# Side-chain replacements in a nanobody modelled against 1,4-dihydroxy-6-naphthoate synthase

A phenylalanine near the C terminus of the target, 1,4-dihydroxy-6-naphthoate synthase from *Marininema halotolerans*, lent its aromatic ring to a site built from loops, strands and helices. All structures and binding outcomes described here were predicted by computer, and none was measured.

Target sequence: MIYDELYCKLFVDANIDFDQLVNIITKKTNGKKGFFGSITTNCCDMSLMTNDDYNCIKKHTKGKGSFLYFRYFLEIDPVESCAQATYIDEIGKLLQSLDSSGFRAVAACDFEEELPNQGFFL

Starting nanobody: QVQLVEYGGGSVQAGGYLRLSCVASGSTRRIFFMGWYRQAPGKERELVASILRNGSTFYADSVKGRFTISRDNAKNTVYLQMNSLKPEDTAVYYCAAYPTGRDSRFYWGQGTQVTVSS

The two are predicted to dock like this:
């Protein structure tokens, strides 16, 4: 399927510091770390951001909306030369890798049906 | 920017029913999350029910089996069917939405009053 919008906001529940999470994601993706939380992989241009809506209590409420209160999110765009399917696959693998390390993660994007667990790793 | 407008609030007797709707406008981006929250006087705003673009739903324990959330993605509209209403359901009900996109944020409607008389 062809999607008009490939931007992905990937929420991450992590209690570690910003720079620590950047380093972990960089290693998990075999990416290249840049300035100000930027990480570039073969198919993904990523920027780690602090979530202004972070709430340490509400992130524990039951329901699919708890991710809106996670401490961090990645803003992810495709690298210009990368095929859409490879880009989406890399995001799926990142979600699974974060989950296996104990980080809850949710991908908010237009291609959630292409992702494992539809992007929800709670 | 996204604008949310709620419809369908009102007053009913206990055991009655109401159907709320909320229309989202102003954005061409997909709306990833839609939900209904409520706030009773002196209480914090709480999530009542939510629905993702893919149809996945959640209900607060206090409304399970009585309320049903649904959405029409083509119309960017979310519905809350409220059956077997109790006085404890009395609150202002707020529609909420989270669209996809880089500058997305949590959007709220202005709210609609639901009053359930014993």

Both chains were numbered sequentially, without an antibody numbering scheme. The nanobody's CDR1 lay against the target's Phe67, Asp110 and Phe120, its CDR2 along Lys62 to Lys64, and its CDR3 over Tyr7, Lys9 and Leu68. Each design was made from, and compared with, the best so far, termed the template.

## Asn54→Arg

Asn54→Arg in CDR2 left the modelled interaction essentially unchanged. Asparagine had hydrogen-bonded to the target's Gln118, whereas the longer arginine rested against Glu112 and Glu113 without a salt bridge. One contact had apparently been traded for others of similar value, and the template was kept.

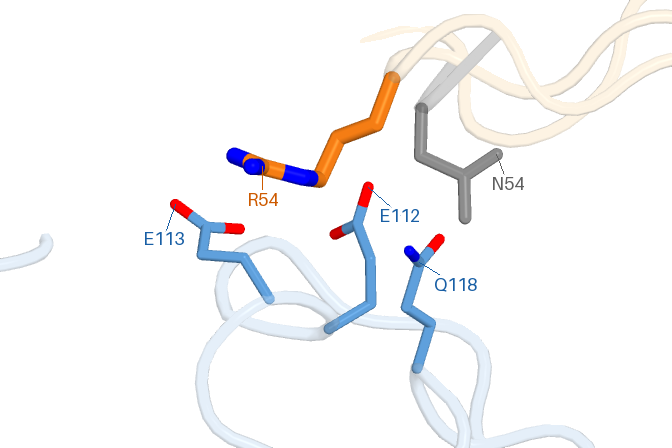
Asn54→Arg beside Glu112, Glu113 and Gln118, with the old side chain in gray, the new one in orange and target residues in blue. Here and below, any dashes link polar atoms that lie close in one sampled model; a bond that most other predictions lack is treated as absent in the text.

## Ser104→Arg

With Ser104→Arg in CDR3, the design ranked far lower. The serine's backbone had hydrogen-bonded to the target's Lys9, but the arginine variant could not be placed reliably. A long, positive side chain may have been hard to accommodate beside that lysine.

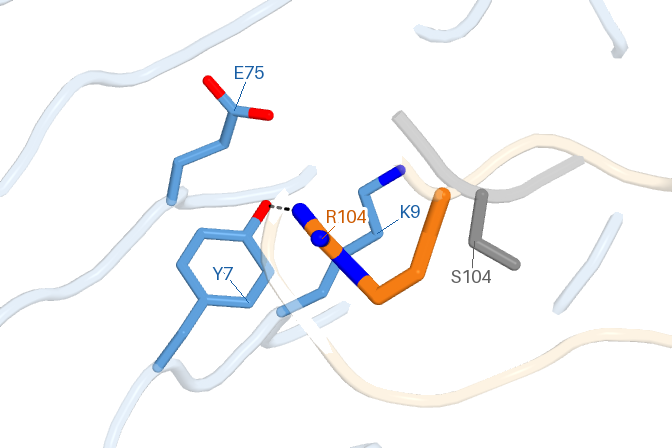
Ser104→Arg with the target's Tyr7, Lys9 and Glu75.

## Phe33→Tyr

Phe33→Tyr in CDR1 strengthened the modelled interaction and gave a new template. Phenylalanine had touched the target's Gly65, and tyrosine extended to Lys64 as well. Its hydroxyl plausibly suited this polar surroundings, although it formed no hydrogen bond to the target. The nanobody's Arg29 also gained contact with the target's Glu5 and a salt bridge to Asp110.

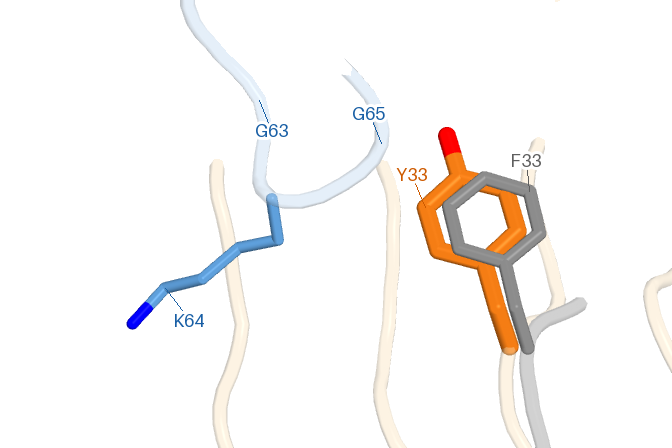
Phe33→Tyr with the target's Gly63, Lys64 and Gly65.

## Arg102→Trp

The CDR3 replacement Arg102→Trp was computed to be highly unfavorable. Arginine had lain against the target's Tyr7 and formed a salt bridge with Asp77. With tryptophan, no dependable binding arrangement emerged. The rigid indole could not pair with the aspartate and may also have been too bulky.

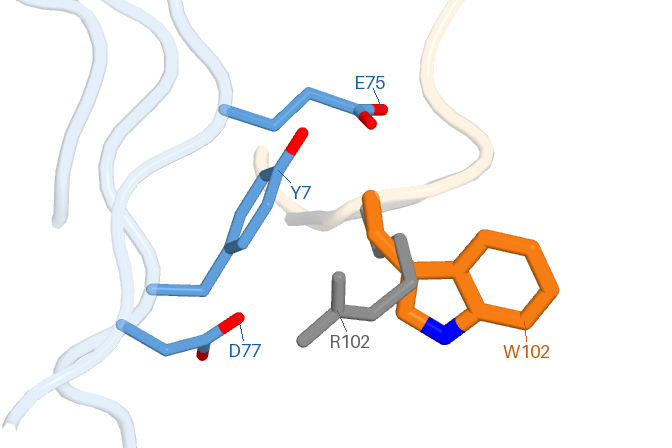
Arg102→Trp with the target's Tyr7, Glu75 and Asp77.

## Arg102→Ile

Arg102→Ile ranked lower than the template. Isoleucine preserved the contact with the target's Tyr7 but gave up the salt bridge to Asp77. Elsewhere, the target's Asp110 exchanged its salt bridge with the nanobody's Arg29 for one with Arg53, so the decline need not have come from the lost charge alone.

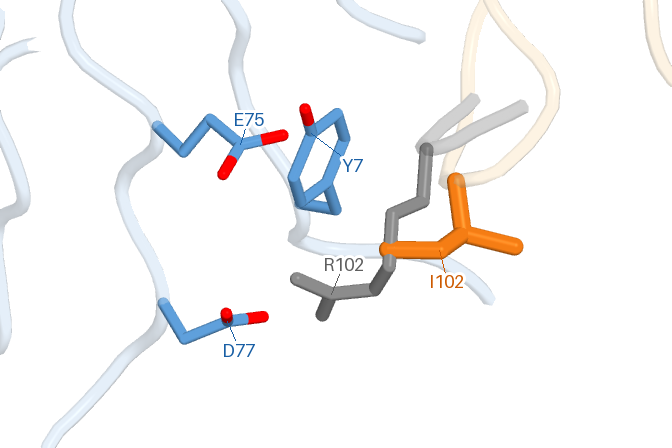
Arg102→Ile with the target's Tyr7, Glu75 and Asp77.

## Arg30→Lys, Phe32→His and Thr100→Asn

Together, Arg30→Lys and Phe32→His in CDR1 and Thr100→Asn in CDR3 were computed to be about neutral, and were not retained. Lysine stayed against the target's Asp110 but lost arginine's hydrogen bond to its backbone. Histidine kept phenylalanine's contacts with the target's Phe67, Ala108 and Phe120, left Val106 and hydrogen-bonded to Glu112. Asparagine, like threonine, touched Cys109 and hydrogen-bonded to Asp110. Gains and losses may have cancelled.

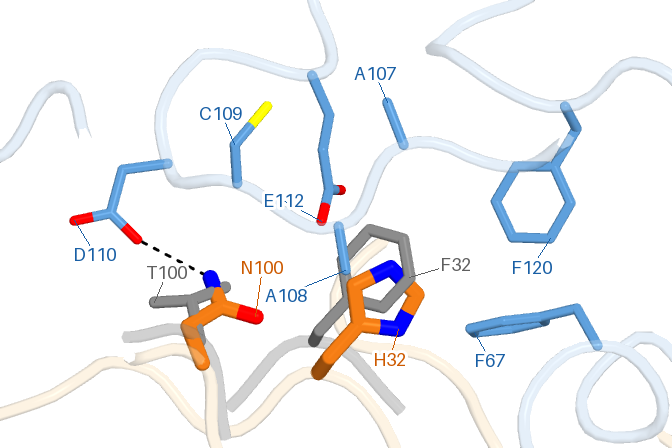
Phe32→His and Thr100→Asn with the target's Phe67, Ala108, Cys109, Asp110, Glu112 and Phe120.

## Tyr98→Lys

After Tyr98→Lys in CDR3, the design ranked far lower. Tyrosine had covered the target's Phe11 and Leu68 while hydrogen-bonding to Lys9. The lysine variant could not be positioned with any certainty, possibly because it removed a ring from a hydrophobic patch and brought a like charge toward Lys9.

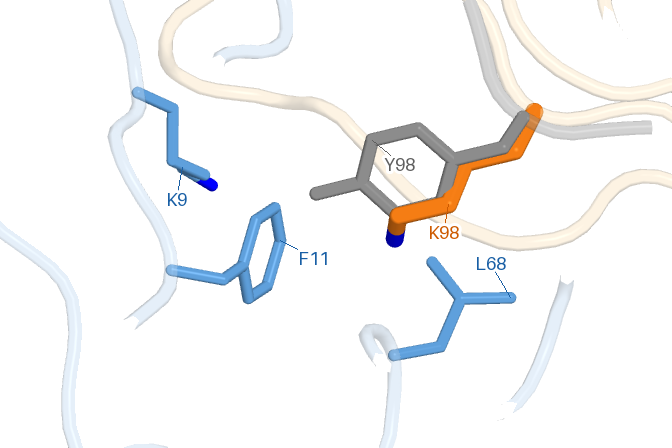
Tyr98→Lys with the target's Lys9, Phe11 and Leu68.

## Gly101→Ile

Gly101→Ile in CDR3 weakened the modelled interaction. Glycine had only grazed the target's Tyr7, and isoleucine merely brushed Tyr7 and Lys9. In CDR1, Arg29 lost its contacts with the target's Glu5 and Asp110, while Arg30 swapped its hydrogen bond to the Asp110 backbone for a salt bridge. A branched residue may have restricted a loop that relied on glycine's flexibility.

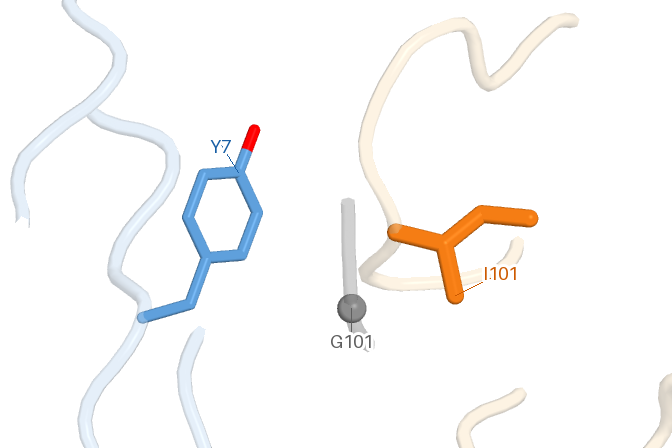
Gly101→Ile with the target's Tyr7.

## Ser50→Ile, Leu52→Tyr and Phe58→Leu

The CDR2 combination of Ser50→Ile, Leu52→Tyr and Phe58→Leu was computed to be unfavorable. Position 50 traded a faint contact with the target's Lys64 for one with Leu68. Tyrosine kept leucine's contact with Lys64 and reached Gly65 and Phe67, hydrogen-bonding to the Gly65 backbone, but left Phe120. Position 58 moved from Lys62 and Gly63 to Gly65.

The nanobody shifted as a whole, pulling its Tyr33 off the target's Lys64 and Gly65, and its Tyr98 off Leu68. No single replacement could be held responsible.

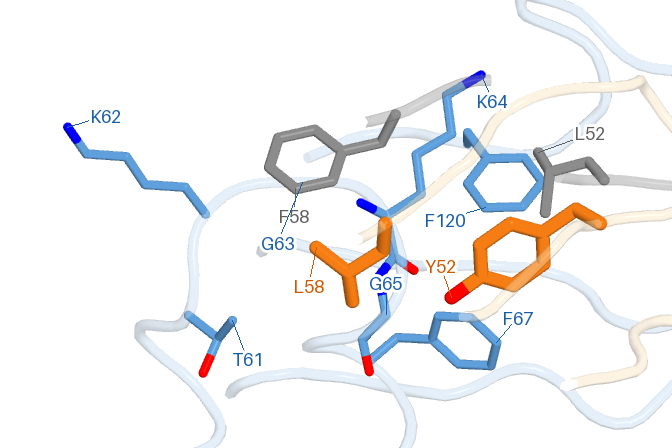
Leu52→Tyr and Phe58→Leu with the target's Lys62 to Gly65, Phe67 and Phe120.

## Phe58→Asp

Phe58→Asp in CDR2 made the modelled interaction much stronger, and this design became the template. The ring had rested on the target's Lys62 and Gly63. Aspartate kept the Gly63 contact and hydrogen-bonded to the backbone of Lys64. A small, acidic side chain probably suited this lysine-flanked stretch, although no salt bridge appeared. The nanobody's Phe106 also gained contacts with the target's Asp53 and Tyr69.

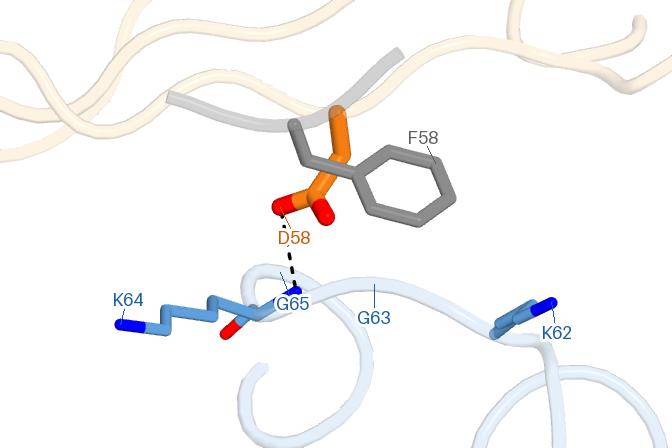
Phe58→Asp with the target's Lys62, Gly63, Lys64 and Gly65.

## Arg30→Gly, Gly101→Gln and Phe106→Tyr

A design combining Arg30→Gly in CDR1 with Gly101→Gln and Phe106→Tyr in CDR3 ranked far lower. Position 30 lost its hold on the target's Asp110, and glutamine, like glycine, only skimmed Tyr7. Tyrosine retained phenylalanine's contact with Leu68 but not those with Asp53 and Tyr69. The nanobody's Asp103 also came near the target's like-charged Glu75. Any of these changes could have contributed.

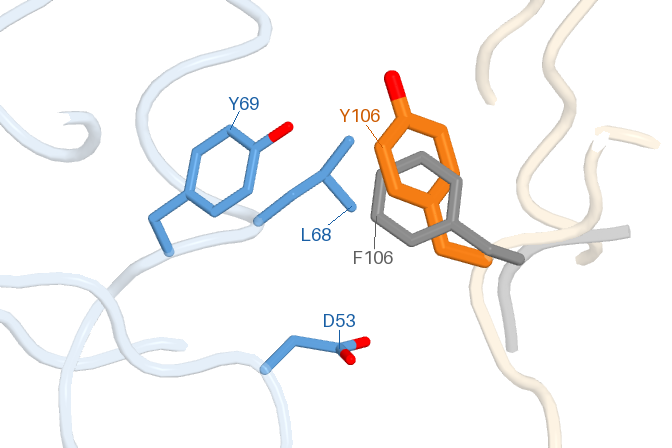
Phe106→Tyr with the target's Asp53, Leu68 and Tyr69.

## Phe32→Leu

The CDR1 replacement Phe32→Leu was computed to be favorable and was carried forward. Leucine maintained the contacts with the target's Phe67, Ala108 and Phe120 but dropped the one with Glu112, which formed a salt bridge with the nanobody's Arg30. The smaller side chain may have filled the hydrophobic patch while leaving room for that pairing. The nanobody's Asn54 lost its hydrogen bond to the target's Gln118.

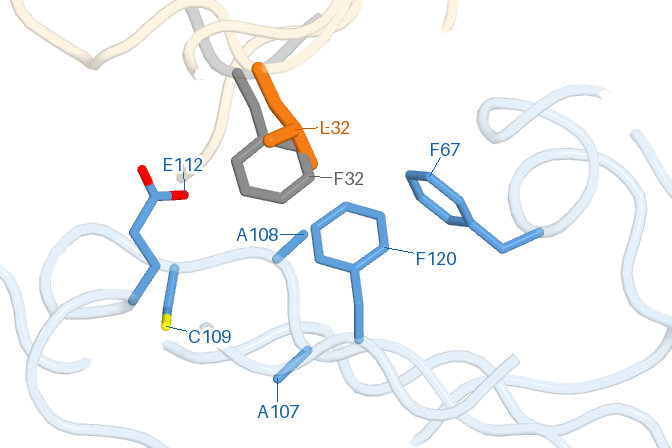
Phe32→Leu with the target's Phe67, Ala108, Glu112 and Phe120.

## Leu52→Phe

The modelled interaction grew weaker with Leu52→Phe in CDR2. The ring kept leucine's contacts with the target's Lys64 and Phe120 and added Gly65 and Phe67, while the nanobody's Asn54 regained its bond to Gln118. These gains did not explain the decline, though both designs with a ring at position 52 had ranked lower.

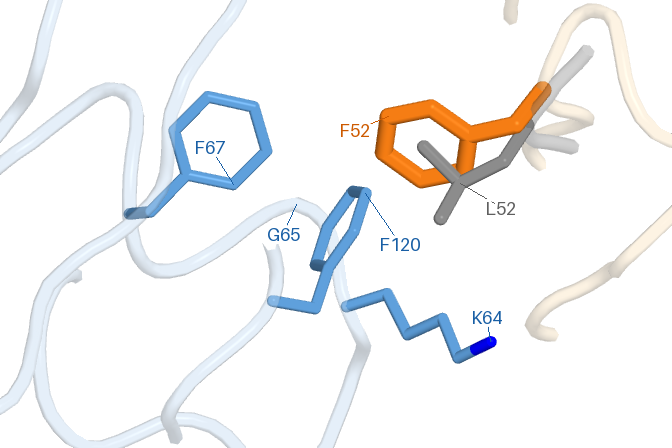
Leu52→Phe with the target's Lys64, Gly65, Phe67 and Phe120.

## Arg53→Ala

Arg53→Ala in CDR2 greatly weakened the modelled interaction. Arginine had formed a salt bridge with the target's Glu112, whereas alanine made no lasting contact. The nanobody's Arg30 also lost its interactions with the target's Asp110 and Glu113, suggesting that Arg53 had helped anchor a wider network on this acidic patch.

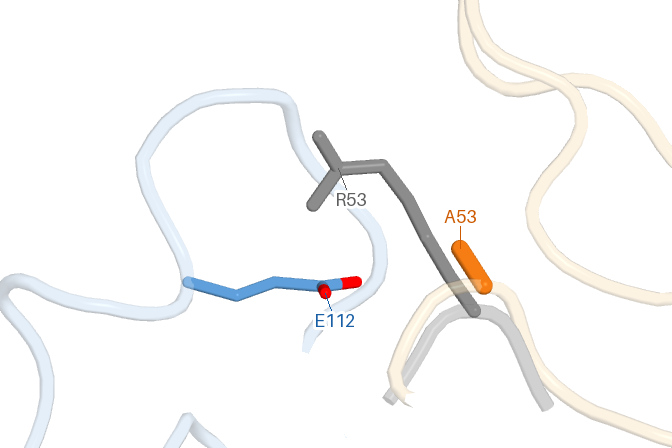
Arg53→Ala with the target's Glu112.

## Arg102→Ile in the Leu32 template

On this template, Arg102→Ile in CDR3 ranked about level and was not adopted. Isoleucine again kept the contact with the target's Tyr7 and lost the Asp77 salt bridge, while the nanobody's Asp58 gained a hydrogen bond to the target's Gly65 backbone. The value of that salt bridge thus seemed to depend on the rest of the interface.

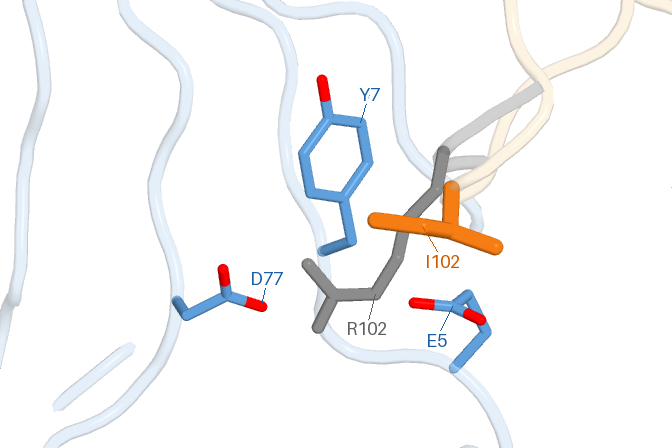
Arg102→Ile with the target's Glu5, Tyr7 and Asp77.

## Arg30→Lys, Thr57→Ser and Phe106→Leu

Arg30→Lys, Thr57→Ser and Phe106→Leu, one in each CDR, together ranked higher and formed the new template. Lysine preserved arginine's contacts with the target's Asp110 and its salt bridges to Glu112 and Glu113, and also lay against Glu112. Serine lightly touched Lys64, where threonine had made no stable contact. Leucine kept Leu68 but relinquished Asp53 and Tyr69.

The nanobody's Tyr33 moved from the target's Leu68 to Lys64 and Phe67, and framework Leu47 reached the target's Lys62, though Asp58 lost its bond to the Lys64 backbone. The gain could not be assigned to any one replacement.

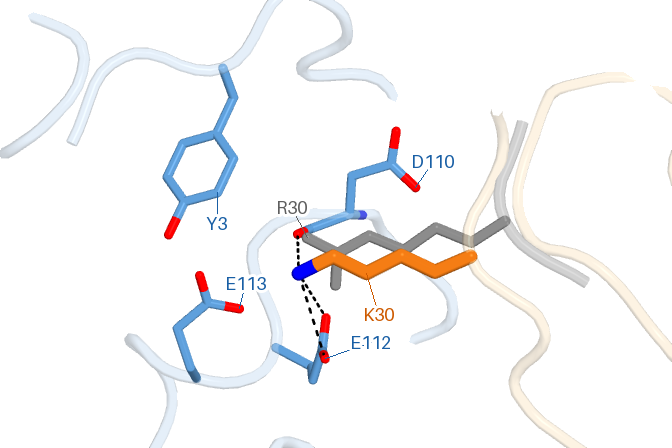
Arg30→Lys with the target's Tyr3, Asp110, Glu112 and Glu113.

## Tyr98→Glu, Gly101→Ile and Leu106→Phe

Introduced together in CDR3, Tyr98→Glu, Gly101→Ile and Leu106→Phe were computed to be strongly unfavorable. Glutamate turned tyrosine's hydrogen bond with the target's Lys9 into a salt bridge and still touched Phe11 and Leu68. Isoleucine added only a glancing contact with Lys9. Phenylalanine kept Leu68 and bonded to Asp53 through its backbone.

The nanobody's Lys30, however, lost the target's Glu112 and its bond to the Asp110 backbone. A carboxylate on a hydrophobic patch may have been costly, but Gly101→Ile had been unfavorable alone, so the cause remained uncertain.

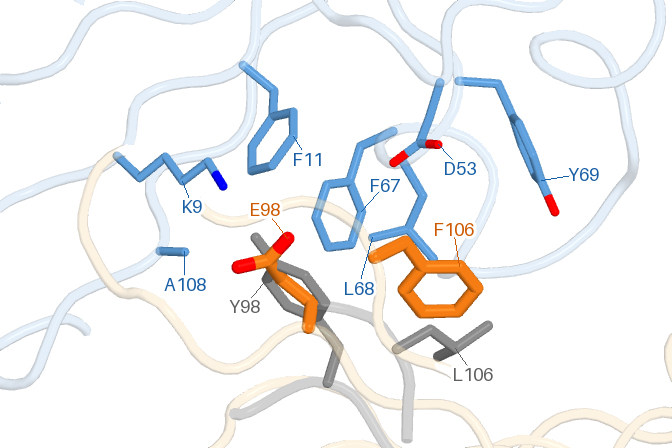
Tyr98→Glu and Leu106→Phe with the target's Lys9, Phe11, Asp53, Leu68 and Tyr69.

## The overall best design

The best design carried Arg30→Lys, Phe32→Leu, Phe33→Tyr, Thr57→Ser, Phe58→Asp and Phe106→Leu. It ranked far higher than the starting nanobody, and its interface was predicted with confidence.

Final nanobody: QVQLVEYGGGSVQAGGYLRLSCVASGSTRKILYMGWYRQAPGKERELVASILRNGSSDYADSVKGRFTISRDNAKNTVYLQMNSLKPEDTAVYYCAAYPTGRDSRLYWGQGTQVTVSS

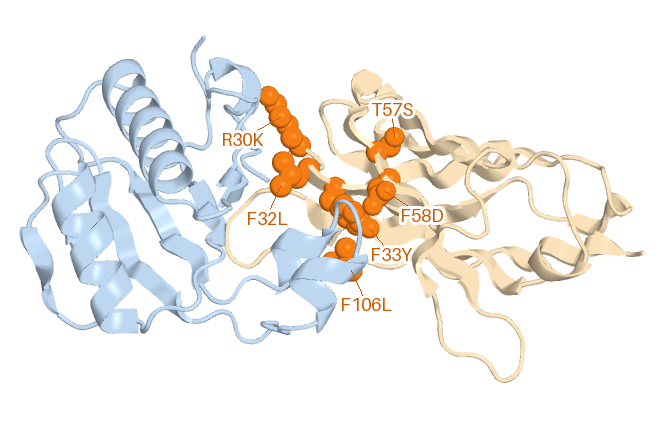
The whole final complex, with the target in pale blue, the nanobody in pale orange and the side chains that differ from the start as orange spheres.

## What the predictions favored

The predictions favored positive nanobody side chains at positions 29, 30 and 53, facing the target's acidic Asp110, Glu112 and Glu113. On the hydrophobic surface around the target's Phe67 and Phe120, leucine was preferred to phenylalanine at both 32 and 52. Along the target's Lys62 to Gly65, the models favored tyrosine at 33 and, most markedly, aspartate at 58.

In CDR3, they favored keeping Tyr98, which offered a ring to the target's Phe11 and Leu68 and a hydrogen bond to Lys9, together with glycine at 101, serine at 104 and a hydrophobic residue at 106. Arginine at 102 paired with the target's Asp77, although isoleucine matched it in one template.

The changes to avoid, according to the predictions, were truncation of Arg53, lysine at 98, arginine at 104 and tryptophan at 102, and to a lesser degree isoleucine at 101 and a ring at 52.